# Reading a nanobody's interface with acylphosphatase

The starting design is a 124-residue nanobody that rests its CDR2 and CDR3 loops against a helical face of a bacterial acylphosphatase. All structures and outcomes described here are computed predictions, untested by experiment.

Target sequence: MKSHDPANNRPTTAIRVMISGRVQGVGFRYSTQQQAQQLGVCGWVRNRRDGTVEALFEGDAALVQDAVAWCHQGPAAAQVQTVETCRENPQQLSDFEILPTV

Starting design: DVQLVESGGGLVQPGGSLRLSCAASGRTSSIYVMGWFRQAPGKEREFIGAIFKGIITPYYAVSEKGRFTISRDNSKNTLYLQMNSLRPEDTAVYYCAADVNRGGGPRLSGMAYWGQGTLVTVSS

Predicted structure:
């Protein structure tokens, strides 16, 4: 399924998030990918060696806002403390990937 | 059931400030997120920001420019919206909304409970 539809001509929104708390080793990356696919947004998610989870969501603004809202909850085993966001330039991504830890 | 009642709307001059309140009642312990939306005449409803259970820092819409501050008084189950430096384009009906944990996470595009709205008019 396309996450970016040129026939719609609406601007694509890209948001990077940094998620802190008890967020690694709890299925966060897998759950984020599943949520993004269900919402129809593209991007990526990865662990960082400082213990945070980082993600980029790209797509329709309302769907990206829902993806970022979900990050405040995460999977059932997670305990999210903060979600920091930063606007990014869209990169016209076509999928949602789990990236290597950095 | 959760019931939400907004108050504090009214007429204010450009550059002024206004504080909206949203009182929640009923099964308030089930609320996972409370937020503010607005709808200007002829426009689609717009997300402003929300506070999630267990997270102190509010989540604001990407378009928010820092003039609005959301806070919550958990002892009174009341959500506030402080609006500063108001402009005519802020004229809208302001809605409080709340959602519960429904599996799959909170959804700002489909909040379960809504107030009746309170009108804010910014005009000379």
């Amino acid at each position: 399924m396309k996450s970016h539809d040129p026939a719609n001509n609406r601007p694509t929104t890209a948001i990077r998030v940094m998620i802190s708390g008890r967020v690694q080793g709890v299925g966060f990356r897998y759950s984020t990918q599943q949520q993004a696919q269900q919402l129809g947004v593209c991007g990526w998610v990865r662990n960082r060696r400082d213990g945070t989870v980082e993600a980029l969501f790209e797509g329709d603004a309302a769907l990206v806002q829902d993806a970022v809202a979900w990050c405040h909850q995460g999977p059932a085993a997670a305990q999210v403390q903060t979600v920091e966001t930063c606007r990014e330039n869209p990169q016209q991504l076509s999928d949602f990937e789990i990236l290597p830890t950095v | 059931d959760v019931q939400l009642v907004e108050s504090g709307g009214g007429l204010v001059q450009p550059g002024g400030s206004l504080r909206l309140s949203c009182a929640a009642s009923g099964r308030t312990s089930s609320i996972y997120v409370m937020g503010w939306f607005r709808q200007a005449p002829g426009k689609e409803r717009e997300f402003i920001g929300a506070i999630f259970k267990g997270i102190i820092t509010p989540y604001y819409a990407v378009s928010e420019k820092g003039r609005f501050t959301i806070s919550r008084d958990n002892s009174k189950n009341t959500l506030y919206l402080q609006m500063n430096s108001l402009r005519p384009e802020d004229t809208a009906v302001y809605y409080c909304a709340a959602d519960v944990n429904r599996g799959g996470g909170p959804r700002l595009s489909g909040m379960a409970y809504w107030g009746q709205g309170t009108l804010v008019t910014v005009s000379s």

Residues are numbered sequentially along each chain, without an antibody numbering scheme.

In the binder's CDR2, Tyr59 lies across target Val68, Ala69 and His72 and hydrogen-bonds to the backbone of Gln65. Binder Phe52 and Ile55 also lean on that histidine. Binder Tyr32, in CDR1, meets target Gln73, while framework Val62 touches target Ile15.

The binder's CDR3 makes mostly polar contacts: Asn101 and Gly105 bond to target Gln73, Gly104 to target Gln35, and Leu108 and Ser109 to target Asp66. Leu108 also covers target Ala69, and binder Pro106 rests on target Trp70.

Each mutant is built on and compared with the template, meaning the best design so far.

## N101A

Q: What happens when binder Asn101, in CDR3, is trimmed to alanine?

A: Computed binding stays about the same. The asparagine hydrogen-bonds to target Gln73, whereas alanine makes no lasting contact. That bond appears dispensable here, perhaps because water can satisfy both amides nearly as well. The template is unchanged.

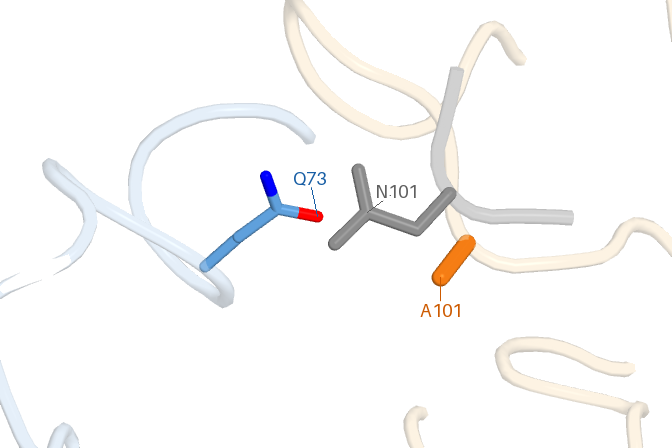
N101A beside target Gln73, with the old side chain in gray, the new one in orange and the target in blue. Each close-up shows one of several predicted models, with close polar atoms joined by dashes; the discussion ignores those that don't recur across predictions.

## L108N and S109R

Q: How does CDR3 respond to asparagine at 108 and arginine at 109?

A: The mutant is predicted to bind far worse. Both original residues bond to target Asp66, and the leucine covers target Ala69. The mutant cannot be placed reliably, so its contacts are unknown. Lost nonpolar packing or crowding by arginine could be responsible, and neither replacement is kept.

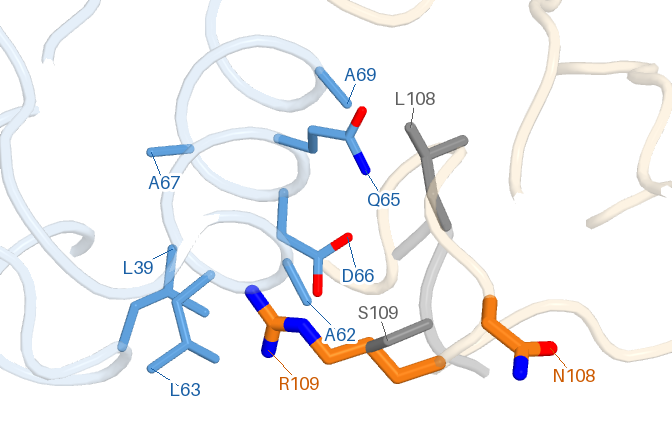
L108N and S109R overlaid on the template's pose, near target Gln65, Asp66 and Ala69.

## I55N and Y59S

Q: Suppose binder Ile55 and Tyr59, both in CDR2, become asparagine and serine?

A: Computed binding goes down, and the template stays. Asn55 adds hydrogen bonds to target His72 and the Val80 backbone, while binder Ile56 pairs with the backbone of target Gln81. Ser59 bonds to His72 but gives up the tyrosine's contacts with target Gln65, Val68 and Ala69. The new bonds may not repay that lost coverage of the helix.

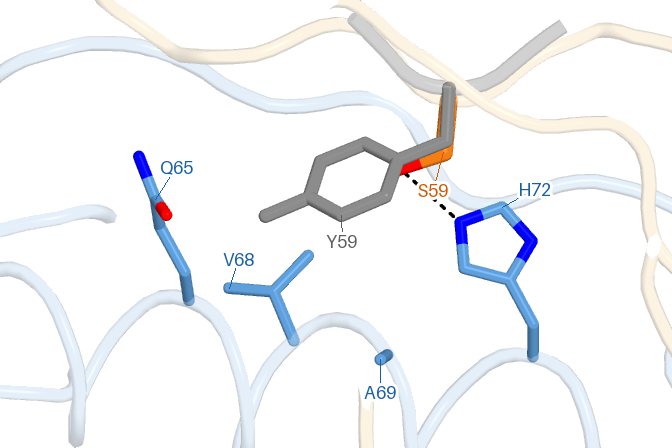
Y59S with target Gln65, Val68, Ala69 and His72.

## I55S

Q: What about serine at binder position 55, by itself?

A: This replacement is predicted to destabilize the complex greatly, and it is dropped. Isoleucine rests against target His72; with serine, no dependable binding geometry emerges. A small polar side chain probably offers too little surface to seat this part of CDR2.

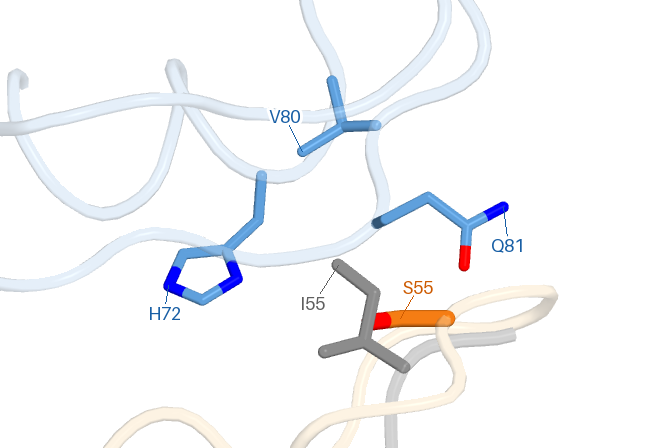
I55S near target His72, Val80 and Gln81.

## I55V and I56E

Q: What follows when CDR2's adjacent isoleucines become Val55 and Glu56?

A: The mutant is predicted to bind far better. Val55 keeps the contact with target His72 and adds Val80. Where Ile56 has no steady partner, Glu56 hydrogen-bonds to target Gln81, both backbone to backbone and through its side chain, and lies against Gln81 and Thr82. Binder Thr57 joins in, touching target Thr82 and bonding to the Val83 backbone.

CDR2 now engages a strand as well as the helix. An exposed strand edge offers unpaired backbone groups, which plausibly explains the gain, though neither replacement can be credited alone. This mutant becomes the template.

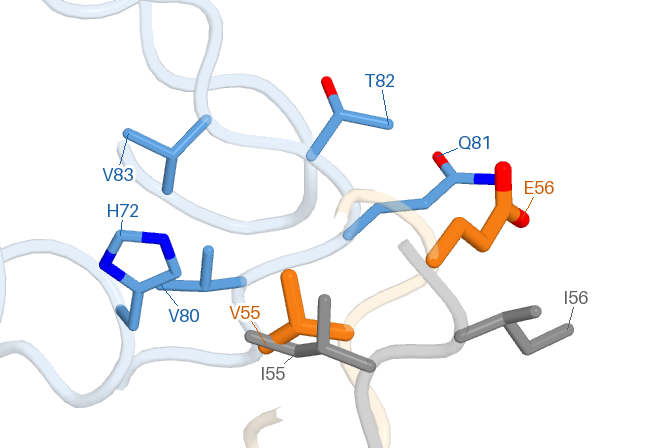
I55V and I56E with target His72 and the stretch from Val80 to Val83.

## Y32T and Y59V

Q: What if threonine replaces Tyr32 in CDR1 and valine replaces Tyr59 in CDR2?

A: Computed binding goes down sharply. Thr32 loses target Gln73, and Val59 retains only His72 of the tyrosine's target partners. These short, branched side chains seem unable to span the distance that the rings cover. Both tyrosines remain in the template.

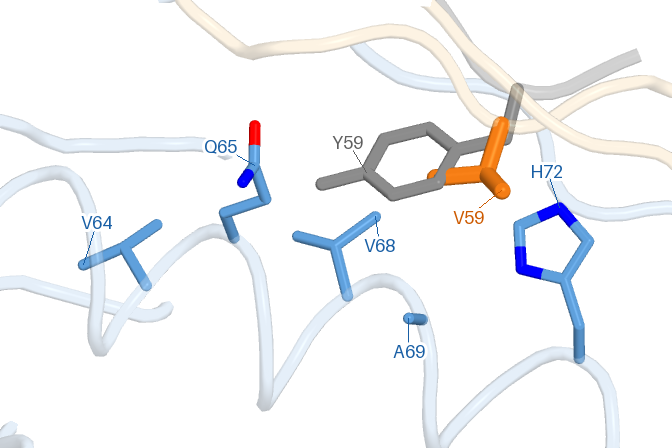
Y59V facing target Gln65, Val68, Ala69 and His72.

## E56M and Y59A

Q: How does CDR2 fare with methionine at 56 and alanine at 59?

A: The pair is predicted to destabilize the complex severely and is set aside. Met56 preserves the backbone pairing with target Gln81 but lacks glutamate's side-chain hydrogen bond. Ala59 touches only target His72. The hold on both strand and helix probably suffers, in proportions this mutant cannot reveal.

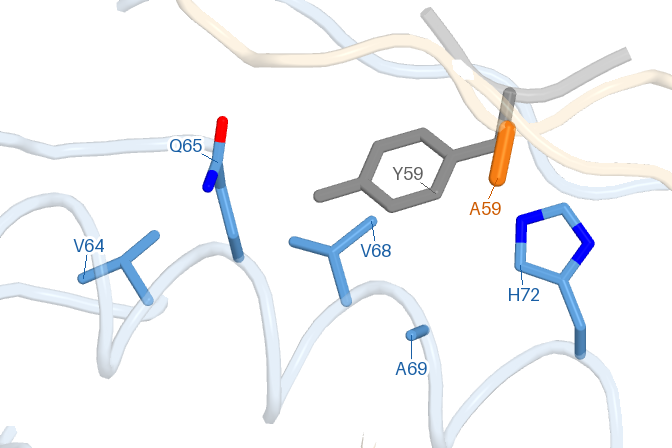
Y59A opposite target Gln65, Val68, Ala69 and His72.

## Y32A and G105K

Q: What comes of shortening Tyr32 in CDR1 to alanine while Gly105 in CDR3 becomes lysine?

A: This mutant is predicted to bind much worse, so the template stands. Ala32 no longer reaches target Gln73. Gly105 only grazes target Trp70 and Gln73 in the template, and lysine merely brushes those and Gln35. Losing the ring may matter, as may losing glycine's backbone freedom.

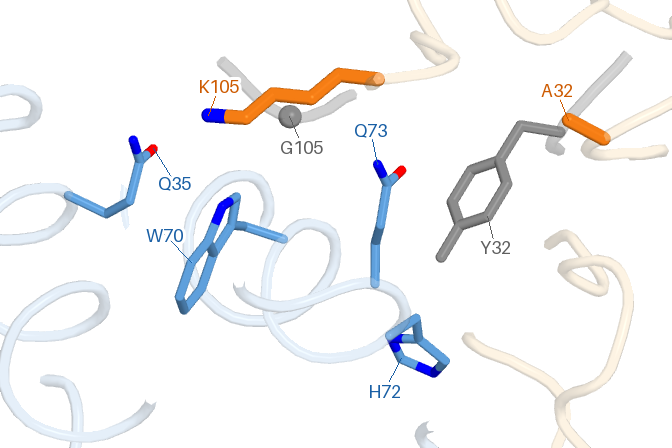
G105K and Y32A around target Gln35, Trp70 and Gln73.

## L108N

Q: What does asparagine at CDR3 position 108 do alone?

A: Computed binding goes down steeply. Leucine covers target Ala69, whereas asparagine finds no stable partner. Other contacts shift too: binder Phe52 moves from target Ala69 to Gln73, and framework Phe47 loses target Gln65. Since leucine and asparagine are broadly similar in size, nonpolar character is probably what counts. Leu108 stays.

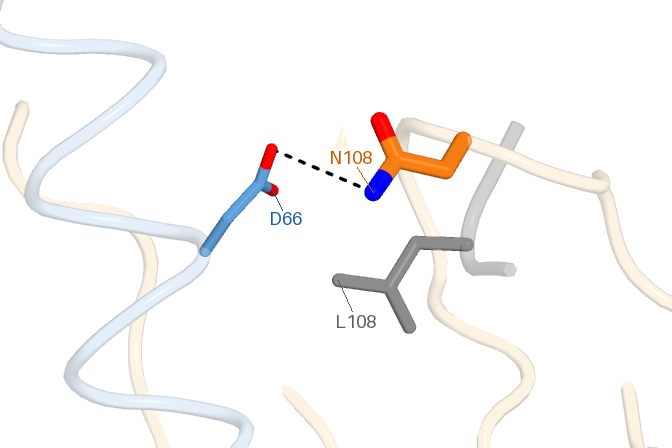
L108N near target Asp66, with the template overlaid on the mutant's pose.

## V55G and T57S

Q: Suppose CDR2 takes glycine at 55 and serine at 57?

A: The result is predicted to bind far worse and is not carried forward. In the template, Val55 touches target His72 and Val80, while Thr57 engages target Thr82 and Val83. The mutant's placement is too uncertain to assign contacts. Removing both branched side chains may reduce packing and leave the loop too flexible.

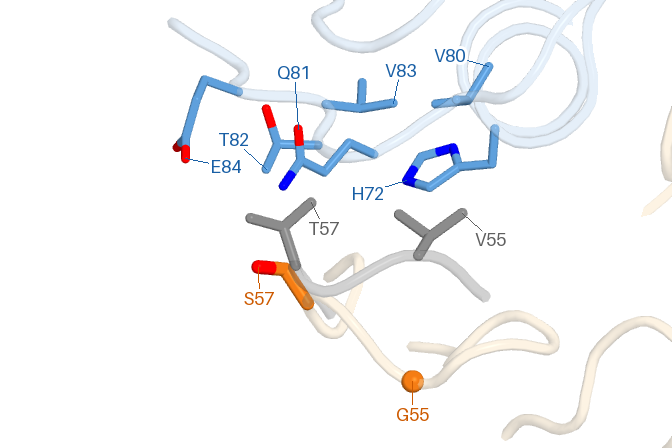
V55G and T57S overlaid on the template's pose, beside target His72 and Val80 through Glu84.

## Y59Q and L108F

Q: What is the effect of glutamine at 59 in CDR2 with phenylalanine at 108 in CDR3?

A: Predicted binding is essentially unchanged. Gln59 still spans target Val68, Ala69 and His72, and it bonds to the backbones of Gln65 and Ala69. Phe108 covers target Ala69 and bonds through its backbone to Asp66, while binder Arg107 gains target Gln35 and Leu39. Each replacement appears to preserve its predecessor's role, although a gain could be masking a loss. The template is retained.

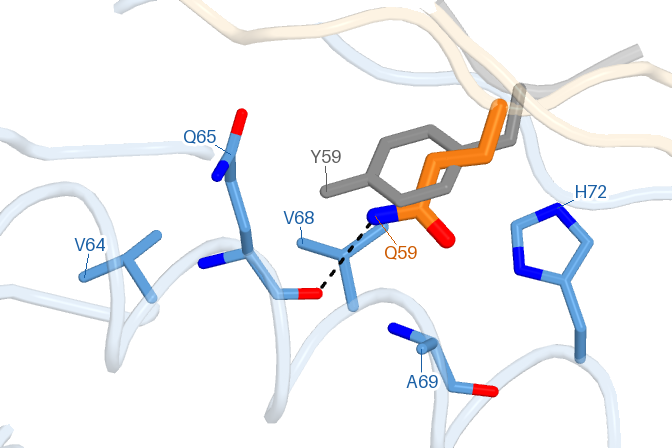
Y59Q alongside target Gln65, Val68, Ala69 and His72.

## Y59N

Q: And asparagine at binder position 59, with nothing else altered?

A: It is predicted to bind worse. Asn59 contacts only target His72, and binder Phe47 loses target Gln65. Asparagine carries glutamine's amide on a chain one carbon shorter, which suggests that reach matters here. Tyr59 is kept.

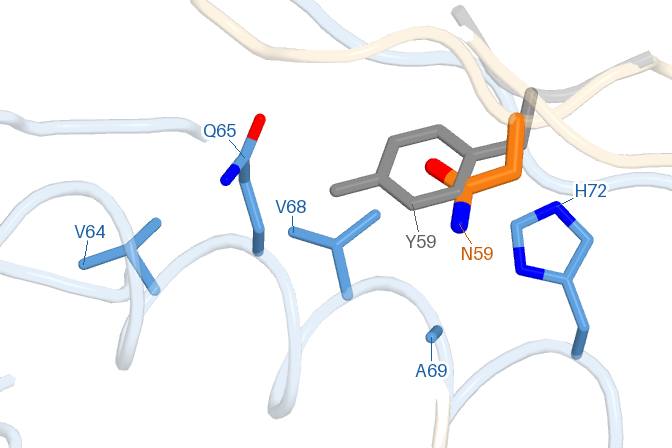
Y59N with target Gln65, Val68, Ala69 and His72.

## M111L

Q: What happens when Met111 in CDR3 becomes leucine?

A: The replacement is predicted to stabilize the complex, and it enters the template. Neither side chain makes steady contact with the target, though binder Arg107 now rests against target Leu39. The contacts do not fully explain the gain; leucine may act indirectly by shaping the loop.

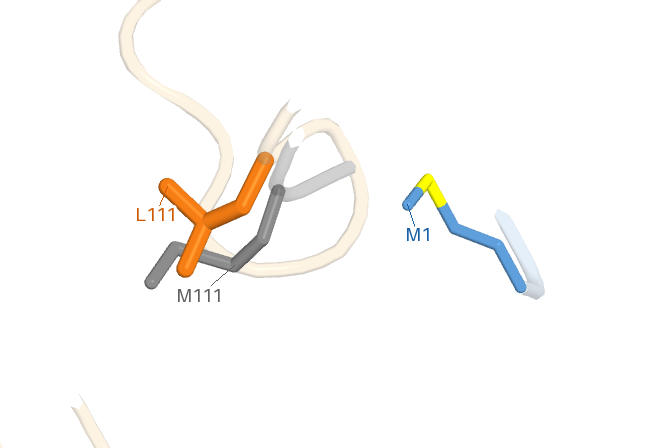
M111L, with target Met1 also drawn.

## R102L and L108R

Q: What if CDR3's Arg102 and Leu108 trade side chains?

A: Computed binding goes down by a wide margin. In the template, the Arg102 backbone bonds to target Gln73, and Leu108 now contacts target Gln65, Asp66 and Ala69. The mutant has no trustworthy docked position and is discarded. A charge at 108 would plausibly disrupt nonpolar packing, consistent with L108N, but R102L may contribute.

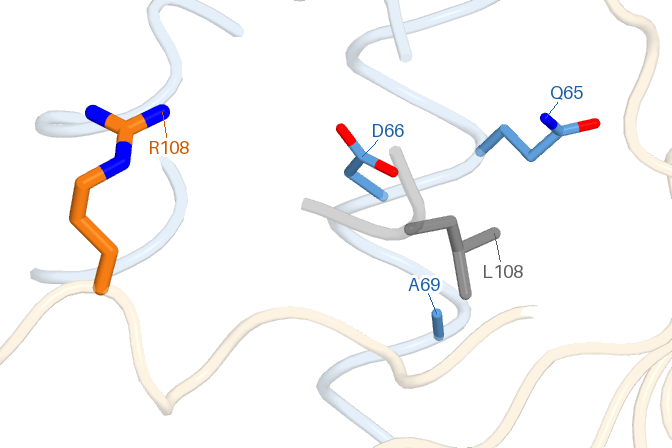
L108R overlaid on the template's pose, near target Gln65, Asp66 and Ala69.

## G103P and P106I

Q: How does CDR3 take to proline at 103 and isoleucine at 106?

A: Computed binding goes up. Gly103 only skims target Gln73, and Pro106 by now only skims target Asp66. Pro103 has no steady contact, but Ile106 lies against Gln73 and bonds to it through the backbone. Binder Asn101 and Arg107 gain hydrogen bonds to target Gln73 and Gln35, respectively. Proline restricts the backbone and lacks an amide hydrogen, so relocating it may reshape the loop and free a donor. Both replacements join the template.

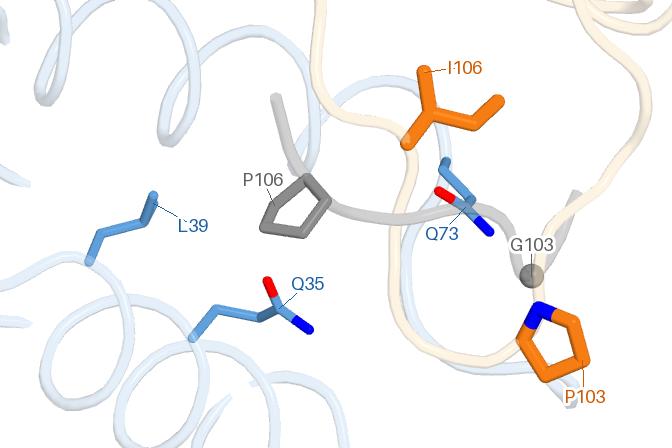
P106I and G103P with target Gln35, Leu39 and Gln73.

## Y59F and R107Y

Q: What results from phenylalanine at 59 in CDR2 and tyrosine at 107 in CDR3?

A: Together they are predicted to destabilize the complex. Phe59 still covers the helix but has no hydroxyl to bond to the target Gln65 backbone. Tyr107 keeps arginine's target partners, Gln35, Leu39 and Asp66, and adds Trp70, yet binder Gly104 loses its bond to Gln35. The cost may lie in those missing bonds or in removing a positive charge near Asp66. Neither replacement is adopted.

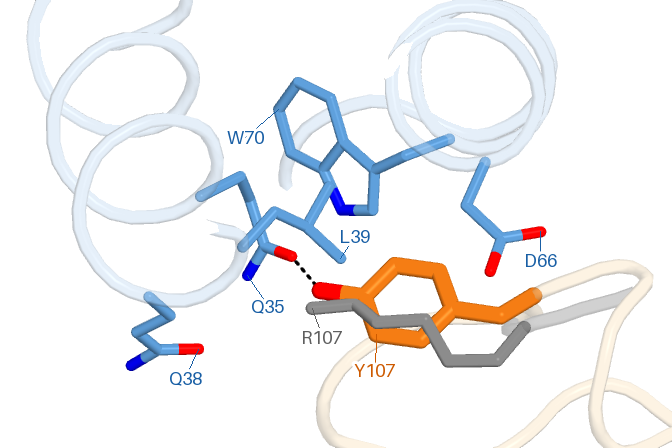
R107Y among target Gln35, Leu39, Asp66 and Trp70.

## N101E and R102F

Q: What about glutamate at 101 and phenylalanine at 102 in CDR3?

A: The mutant is predicted to bind worse, leaving the template in place. Phe102 keeps the backbone bond to target Gln73 and adds contact with Trp70. However, Glu101 lacks asparagine's bond to Gln73, binder Ile106 also lets go of that residue, and binder Arg107 loses its bond to target Gln35. One aromatic contact apparently cannot offset a disturbed polar network.

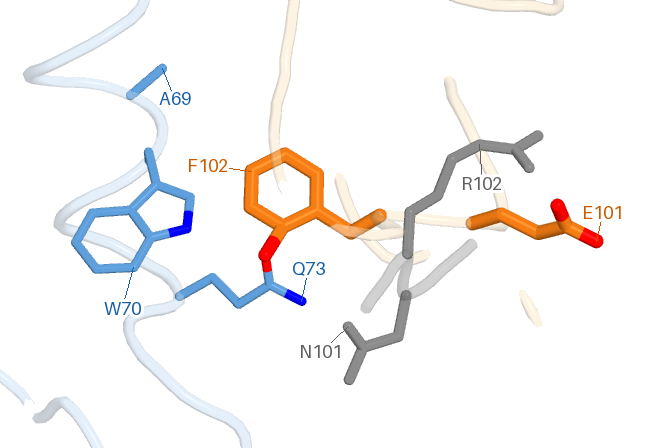
R102F and N101E near target Ala69, Trp70 and Gln73.

## What this target wants from a binder

The best design carries I55V, I56E, G103P, P106I and M111L, and it is predicted to bind far better than the start, with a confidently modelled interface.

Final design: DVQLVESGGGLVQPGGSLRLSCAASGRTSSIYVMGWFRQAPGKEREFIGAIFKGVETPYYAVSEKGRFTISRDNSKNTLYLQMNSLRPEDTAVYYCAADVNRPGGIRLSGLAYWGQGTLVTVSS

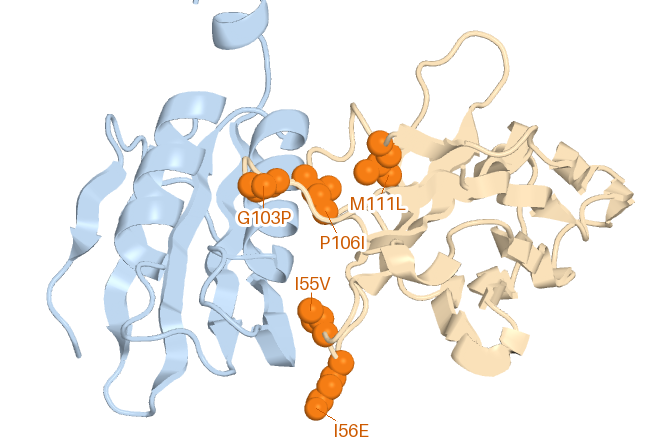
The final complex, with the target in pale blue, the binder in pale orange and side chains that differ from the start as orange spheres.

The predictions favor a binder that covers the target helix from Gln65 to Gln73. Binder position 59 does best with a long side chain that spans Val68, Ala69 and His72 and donates a hydrogen bond to the helix backbone. Tyrosine serves, as does glutamine when paired with L108F. Position 108 favors a nonpolar group over target Ala69, and Tyr32 is worth keeping against target Gln73, although it is never varied alone.

Along the target strand from Val80 to Val83, the favored binder combination is Val55, Glu56 and Thr57, which supplies compact packing and hydrogen bonds from both backbone and side chains. In CDR3, the predictions prefer Pro103 with Ile106, and Leu111, in a loop that bonds to target Gln35, Asp66 and Gln73 largely through its backbone.

They disfavor short side chains at binder position 59, serine or glycine at 55, and asparagine or arginine at 108, with some of that evidence coming from paired replacements. They also caution against adding a contact at the expense of the helix coverage or the hydrogen bonds around it.